The target is a TfoX/Sxy family protein from Hyphomicrobiales, possibly just one domain of it.

Target sequence: MAVSKEFAECLREQFSVVPGSETRRMFGGVGVFRHGLMYALGTSGGRLAFKTDSETIPAFEAAHCEEWIHTRANGTTARMGYWYAPDYILDDPEAFEKWAFEAYVTAVRADSRKPAGKRKLK

Starting nanobody (both chains are numbered sequentially): QVQLAETGGGLVQPGGARTLSCAASESVSSFEIIGWYRQAPGKPRELVAEILVGDLIAYGDSLKGRFTISRDNAANTVNLQMNNLAPEDTALYYCNAILKEGFLSSSYWGQGTQVTVSS

Predicted complex (target, then binder):
């Protein structure tokens, strides 16, 4: 299912609190990028998820969030390293900013661990 | 609580240069991200330059290589060298730092320093 125009516009507006962020329509969803790194996404089900790693997952667990489980076309599932955002931040721009920046920092950490020729940041 | 203080603003002639400095209450090497934003009247705040984890640097698209960001560990500042300034660079320039506090990163802003390029 494609993401609605209303949801895609909502994400673009929400992520304006993180200057330099771009939303891109993607197959089955919306990706959120900064400096070419994807750090958040809107699922086809209309939910926001953030990129995570071992340093950030405890905060999502403490907020009682769920891990996003991607279902492929053939019915298999994958853990993509994204967790659904806490509901409370959707109406709290200051909290939204904190969670979004943490997700972006997570994407930067992941990029910095790649071989130099594979990094998006130079 | 992190405190950031910007200095170096003022009136500049077109084509001129200026260096802005951001002094921080924490070691400038301890931030996950530290950098500069600007906001012109009636416009959204935009990224100018930032230093990221692993000493990576990102610049805002509108700058076209005229600006250089650097860290000065001895002075404990993050500096923005601005060259070939034009009236469209007139803005309030803010220092911003991201520091990991517990499981989340917190954003801190300075009060800003005004750069005005005469028209």
């Amino acid at each position: 299912m494609a993401v609605s125009k209303e949801f895609a516009e909502c994400l673009r507006e929400q992520f304006s609190v993180v200057p330099g962020s771009e939303t891109r329509r993607m197959f089955g969803g919306v990706g959120v990028f900064r400096h070419g790194l994807m750090y958040a996404l809107g699922t086809s089900g209309g939910r926001l998820a953030f990129k995570t790693d071992s340093e950030t997952i405890p905060a999502f667990e403490a907020a009682h969030c769920e891990e996003w489980i991607h279902t492929r076309a053939n019915g298999t599932t994958a853990r993509m390293g994204y967790w659904y955002a806490p509901d409370y931040i959707l109406d709290d721009p200051e909290a939204f900013e904190k969670w979004a920046f943490e997700a972006y920092v997570t994407a930067v950490r992941a990029d910095s661990r790649k071989p130099a020729g594979k990094r998006k940041l130079k | 609580q992190v405190q950031l203080a910007e200095t170096g603003g003022g009136l500049v002639q077109p084509g001129g240069a200026r260096t802005l400095s951001c002094a921080a209450s924490e070691s400038v090497s301890s931030f996950e991200i530290i950098g500069w934003y600007r906001q012109a009247p009636g416009k959204p705040r935009e990224l100018v330059a930032e230093i990221l984890v692993g000493d990576l640097i990102a610049y805002g698209d509108s700058l076209k290589g005229r600006f250089t960001i650097s860290r000065d560990n001895a002075a404990n500042t993050v500096n923005l060298q601005m060259n070939n300034l034009a009236p469209e660079d007139t803005a309030l320039y803010y220092c911003n730092a991201i520091l990991k506090e517990g499981f989340l990163s917190s954003s801190y802003w300075g009060q800003g320093t005004q750069v005005t390029v005469s028209s």

Every structure and every effect on binding described here is a computer prediction, not a measurement.

Trial 1. Would you expect I33L+L52R+L56W to help the starting nanobody engage the target?

Result: No, it is predicted to hinder engagement. In the parent sequence, CDR1's I33 packs against target Y104 and V105, and CDR2's L52 against target V108, while L56 has no steady partner. Arginine may suit this nonpolar patch poorly, but the variant cannot be docked with confidence. The parent sequence stays.

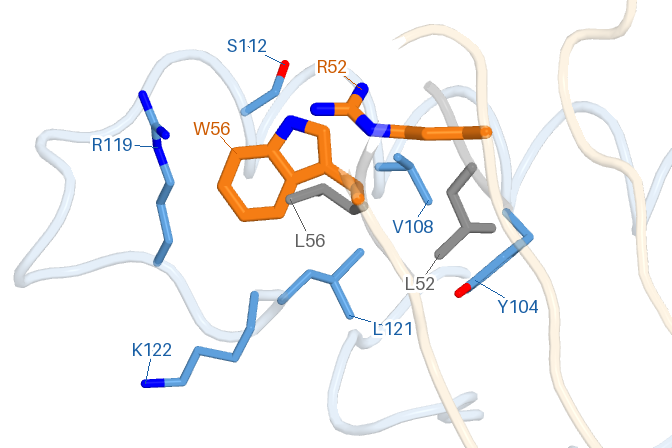
L56W and L52R near target Y104, V108 and L121, with old side chains gray, new ones orange and target residues blue. Dashes in these pictures mark polar contacts in a single prediction; the discussion ignores those that don't recur across predictions.

Trial 2. Does L56D+L104Y leave binding unchanged?

Result: No, predicted binding goes down. Binder L104, in CDR3, rests against target W99, where tyrosine may fit less well, and aspartate adds charge to CDR2. With no reliable model of the complex, neither can be singled out, and both are dropped.

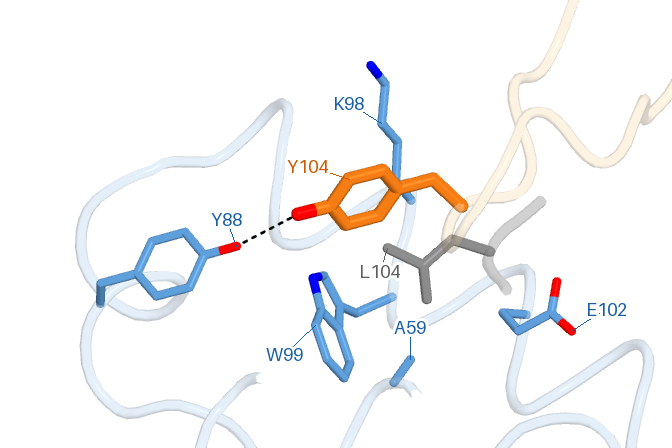
L104Y near target A59, W99 and E102.

Trial 3. If L56N+F103E went into the binder, would the complex be more or less stable?

Result: Less stable, by prediction. CDR3's F103 lies against target P58 and A59, whose side chains offer nothing to offset a glutamate's charge. That is a plausible cost, although the variant's placement is uncertain and position 56 changes too. Neither mutation is kept.

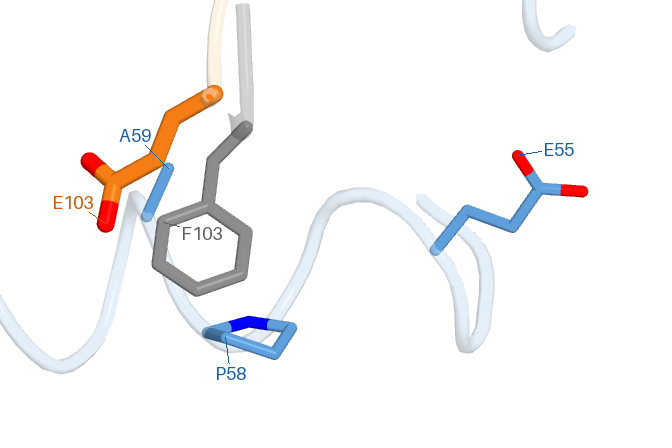
F103E near target E55, P58 and A59.

Trial 4. Say we engineer E32L+I33Y+K100N into the binder. Gain, loss, or no real change?

Result: A predicted loss. Binder E32 forms a salt bridge with target R109, and CDR3's K100 with target E102, though each also sits near a like charge. The mutations remove both charges and enlarge residue 33. No dependable structure shows which matters, and the parent sequence stands.

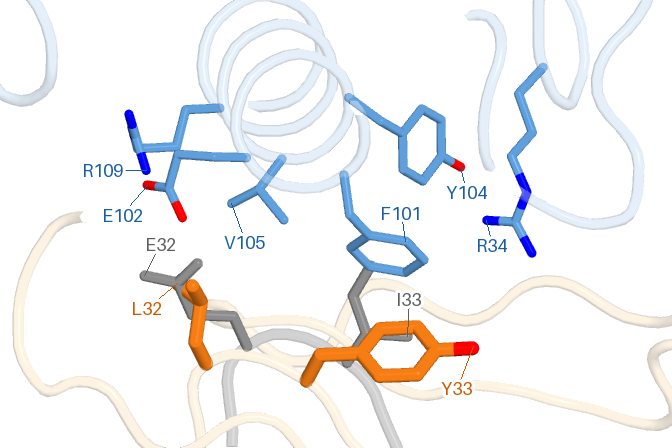
E32L and I33Y near target E102, Y104, V105 and R109.

Trial 5. Does the I33Q+Y59N+S107N variant bind more tightly than the parent sequence?

Result: No, it is modelled to bind less tightly. Binder Y59 has no lasting contact and binder S107 only grazes target E97. Suspicion falls on the polar glutamine replacing I33 against target Y104 and V105, but the docking is too uncertain to confirm it. All three are discarded.

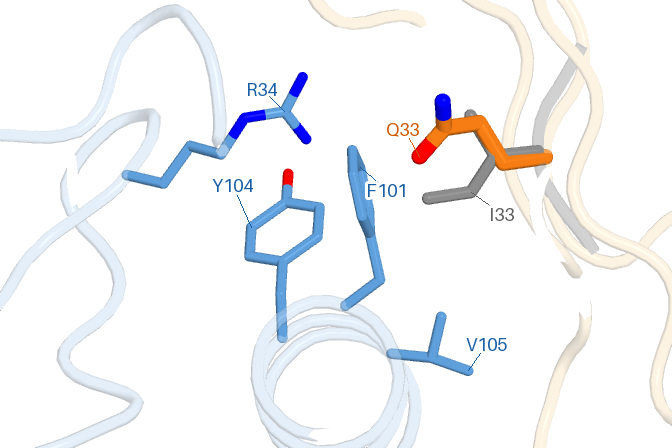
I33Q near target F101, Y104 and V105.

Trial 6. True or false: E32T+F103E+L104E would cost the binder some of its binding.

Result: True, binding is predicted to fall. Threonine gives up the salt bridge to target R109, and two glutamates replace hydrophobic residues that meet target P58, A59 and W99. Nearby target E55 and E102 might repel them, though no clear binding mode emerges. Nothing carries forward.

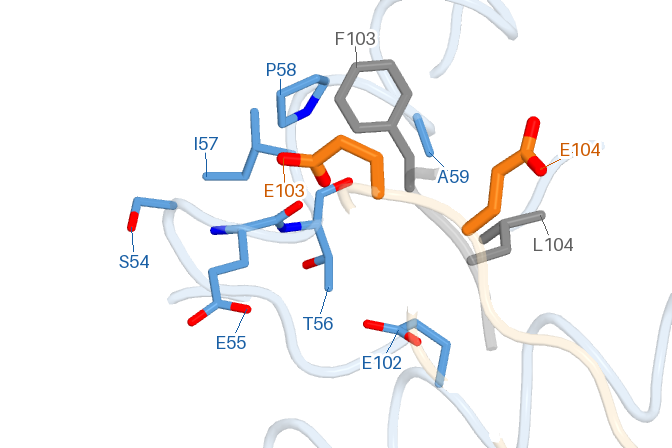
F103E and L104E near target E55, A59 and E102, with the variant laid onto the parent's pose.

Trial 7. Would you expect E50S+L104P+S105N to help engagement?

Result: No, the prediction is poorer engagement. CDR2's E50 pairs with target R34 and hydrogen-bonds to target H35, while CDR3's S105 hydrogen-bonds to target E102. Serine cannot make that salt bridge, and proline could distort the loop. Without a trustworthy structure these remain guesses, and the parent sequence is retained.

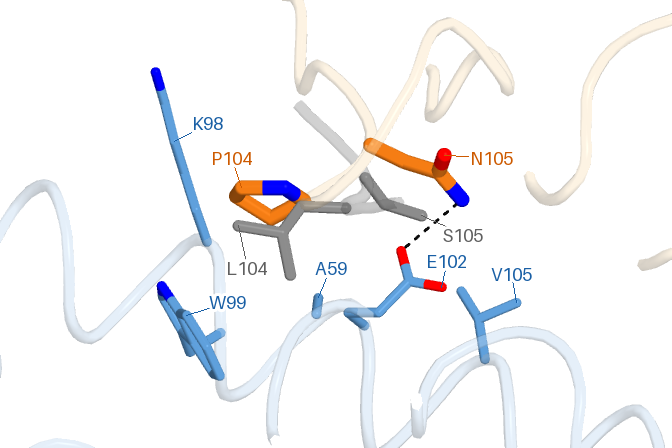
L104P and S105N near target W99 and E102.

Trial 8. Does I98L+S105K leave binding unchanged?

Result: Yes, predicted binding is about the same. CDR3's I98 packs against target F101, and leucine is similarly hydrophobic, while lysine could complement target E102. The variant's position on the target is unresolved, so neither contact is established. The pair is not adopted.

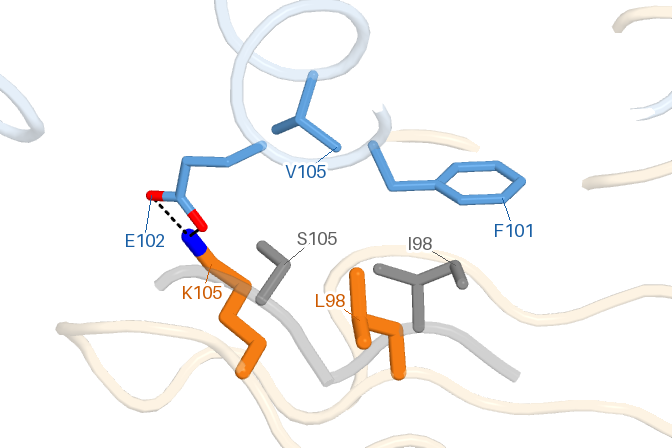
S105K and I98L near target F101 and E102.

Trial 9. With V53Q+I98D+F103L in the binder, would the complex be more or less stable?

Result: Less stable in the prediction. CDR2's V53 only brushes target V105 and V108, and residue 103 stays hydrophobic. Aspartate facing target F101 is the likeliest liability, although the complex cannot be modelled reliably. We keep the parent sequence.

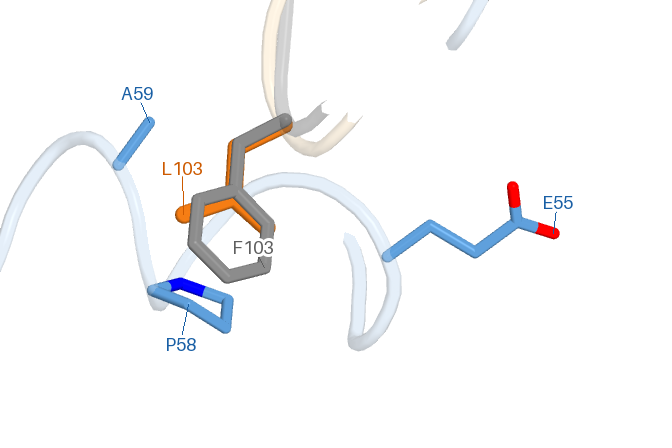
F103L near target P58 and A59, with the variant laid onto the parent's pose.

Trial 10. Say we introduce L56I+I98V. Gain, loss, or no real change?

Result: No real change is predicted. Both swaps preserve hydrophobic character, one at a position without a steady partner and one against target F101. That may explain the tolerance, though the docking is again uncertain. The parent sequence remains.

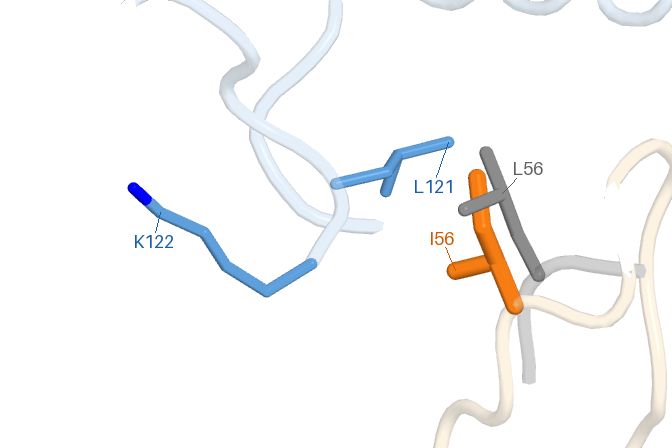
L56I near target L121 and K122.

Trial 11. Does the A58I+S105V variant bind more tightly than the parent sequence?

Result: Yes, it is predicted to bind more tightly. In CDR2, A58 has no stable contact, whereas isoleucine reaches target H35. Binder V105 gives up serine's side-chain hydrogen bond to target E102, keeps the backbone one, and packs against target F101 and E102. Binder L56 also now meets target K122. The added packing probably outweighs the lost bond, and this variant becomes the parent sequence.

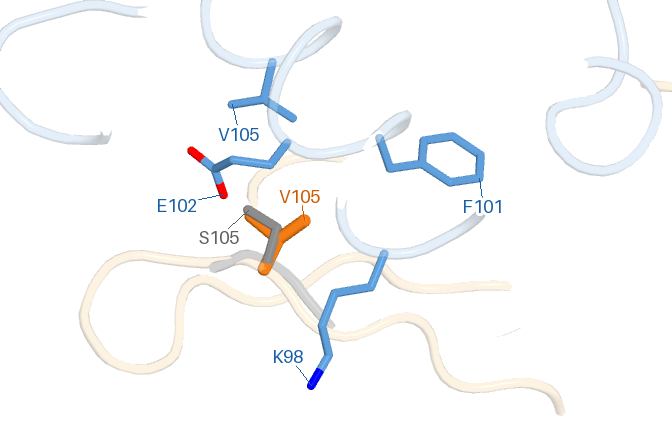
S105V near target F101 and E102.

Trial 12. True or false: L52V+F103Y+S107G would cost some binding.

Result: True, according to the prediction. Binder V52 packs on target V108, where leucine only skims target Y104 and L121, and Y103 keeps the contacts with target P58 and A59. Binder L47 also gains contact with target H35. However, glycine loses the hydrogen bond S107 now makes to target E97, and binder L56 leaves target K122. Those losses may dominate, and the mutations are set aside.

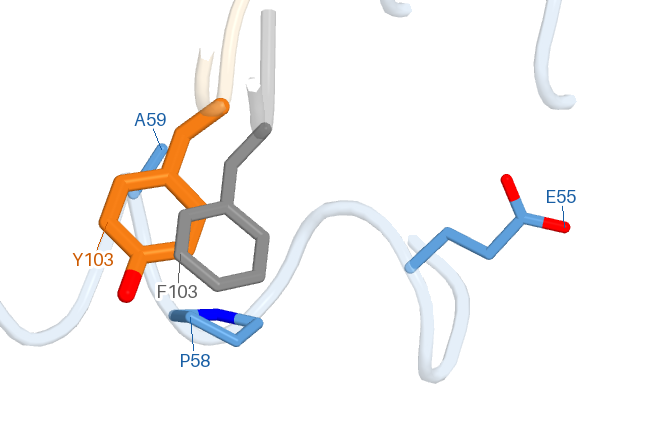
F103Y near target P58 and A59.

Trial 13. Would you expect I33Y+E50Y to help engagement?

Result: No, predicted engagement is far worse. One tyrosine removes binder E50's salt bridge to target R34, and the other may crowd target Y104 and V105, where I33 fits. No credible complex is available to separate these effects. The parent sequence holds.

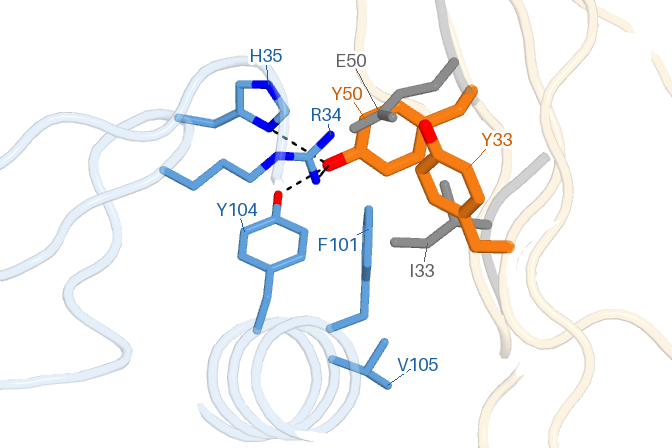
E50Y and I33Y near target R34, H35, Y104 and V105.

Trial 14. Does L52Y+I58T+F103I leave binding unchanged?

Result: No, predicted binding rises greatly. Where L52 makes only glancing contact, tyrosine packs against target Y104, V108 and L121 and hydrogen-bonds to that Y104. Binder T58 keeps the packing on target H35 and adds a hydrogen bond. Binder I103 retains target A59 but not P58, and binder I33 loses target V105. The CDR2 pair, combining packing with hydroxyl groups, probably drives the gain, though neither is tested alone. All three enter the parent sequence.

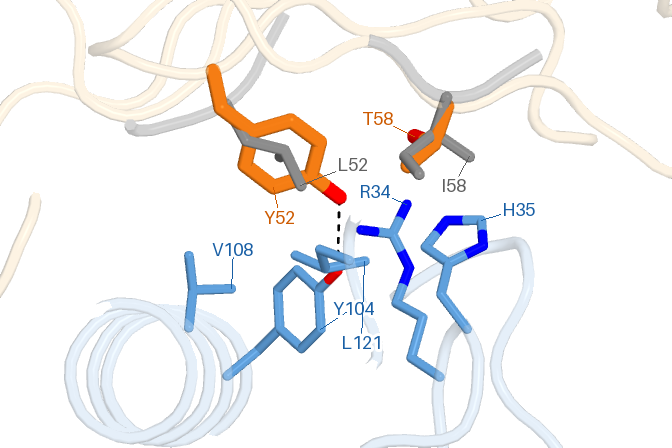
L52Y and I58T near target H35, Y104, V108 and L121.

Trial 15. If I103V+S107Q went in, would the complex be more or less stable?

Result: Much less stable, by prediction. Valine still touches target A59, and glutamine keeps the hydrogen bond to target E97 while reaching target F101. Although binder E50 gains a hydrogen bond to target H35, binder T58 loses its own, and framework W109 loses one to target E97. The longer glutamine may shift the binder. Neither mutation survives.

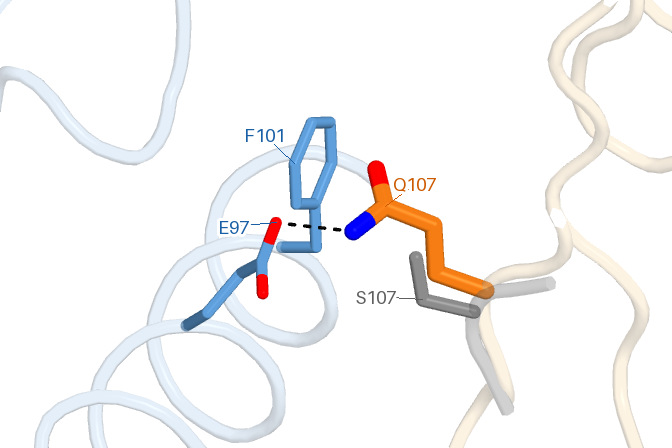
S107Q near target E97 and F101.

Trial 16. Say we engineer in E32Q+S107Q. Gain, loss, or no real change?

Result: A large predicted loss. Binder Q32 packs on target V105 just as E32 does, and Q107 again contacts target E97 and F101. The same hydrogen bonds from binder T58 and W109 disappear, which points toward the shared S107Q without proving it. The parent sequence is unchanged.

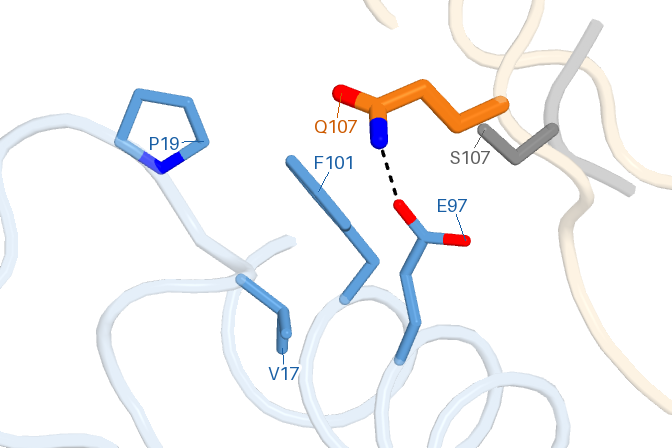
S107Q near target P19, E97 and F101.

Trial 17. Does the K100L+L104E+S107M variant bind more tightly than the parent sequence?

Result: No, it is expected to bind far less tightly. It removes binder K100's salt bridge to target E102, puts a negative charge where L104 nestles against target A59, W99 and E102, and deletes the hydroxyl that bonds to target E97. Any of these could hurt, and the variant has no convincing placement. It is dropped.

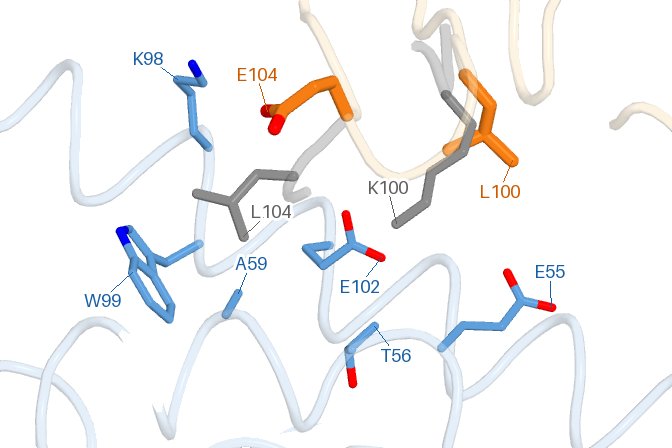
L104E and K100L near target W99 and E102, with the variant laid onto the parent's pose.

Trial 18. True or false: E32Q+Y52L+T58Q would cost some binding.

Result: True, and the predicted cost is large. Binder Q32 still meets target V105, but L52 loses the hydrogen bond to target Y104 and most of tyrosine's packing. Binder Q58 touches target H35 without hydrogen-bonding to it. This supports the importance of the CDR2 pair, and the parent sequence stays.

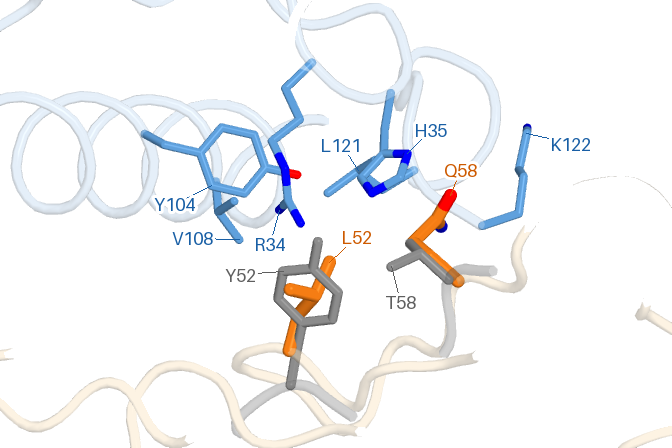
Y52L and T58Q near target H35, Y104, V108 and L121.

The best design overall comes from trial 14. It carries L52Y+A58T+F103I+S105V relative to the start and is predicted to bind far better, with a confidently modelled interface.

Final sequence: QVQLAETGGGLVQPGGARTLSCAASESVSSFEIIGWYRQAPGKPRELVAEIYVGDLITYGDSLKGRFTISRDNAANTVNLQMNNLAPEDTALYYCNAILKEGILVSSYWGQGTQVTVSS

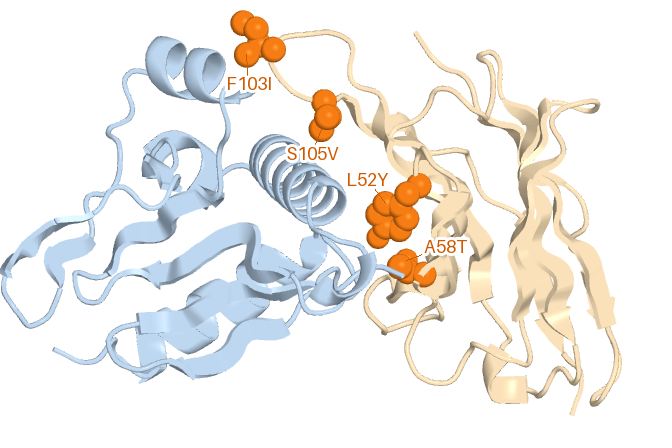
The final complex, with the target pale blue, the binder pale orange and side chains that differ from the start as orange spheres.

So what does this target want? In CDR2, the predictions favor tyrosine at 52 against target Y104, V108 and L121, and threonine at 58 to hydrogen-bond with target H35. They favor hydrophobic binder residues at 33, 98 and 103 to 105, covering target Y104, F101, A59 and W99. Around these sit binder E50 paired with target R34, binder K100 paired with target E102, and a small serine at 107 that joins binder W109 in bonding to target E97.

The predictions disfavor variants that put acids at binder 98, 103 or 104, remove either of those salt bridges, or replace I33 or S107. Because every trial combines mutations, these preferences for individual positions remain inferences.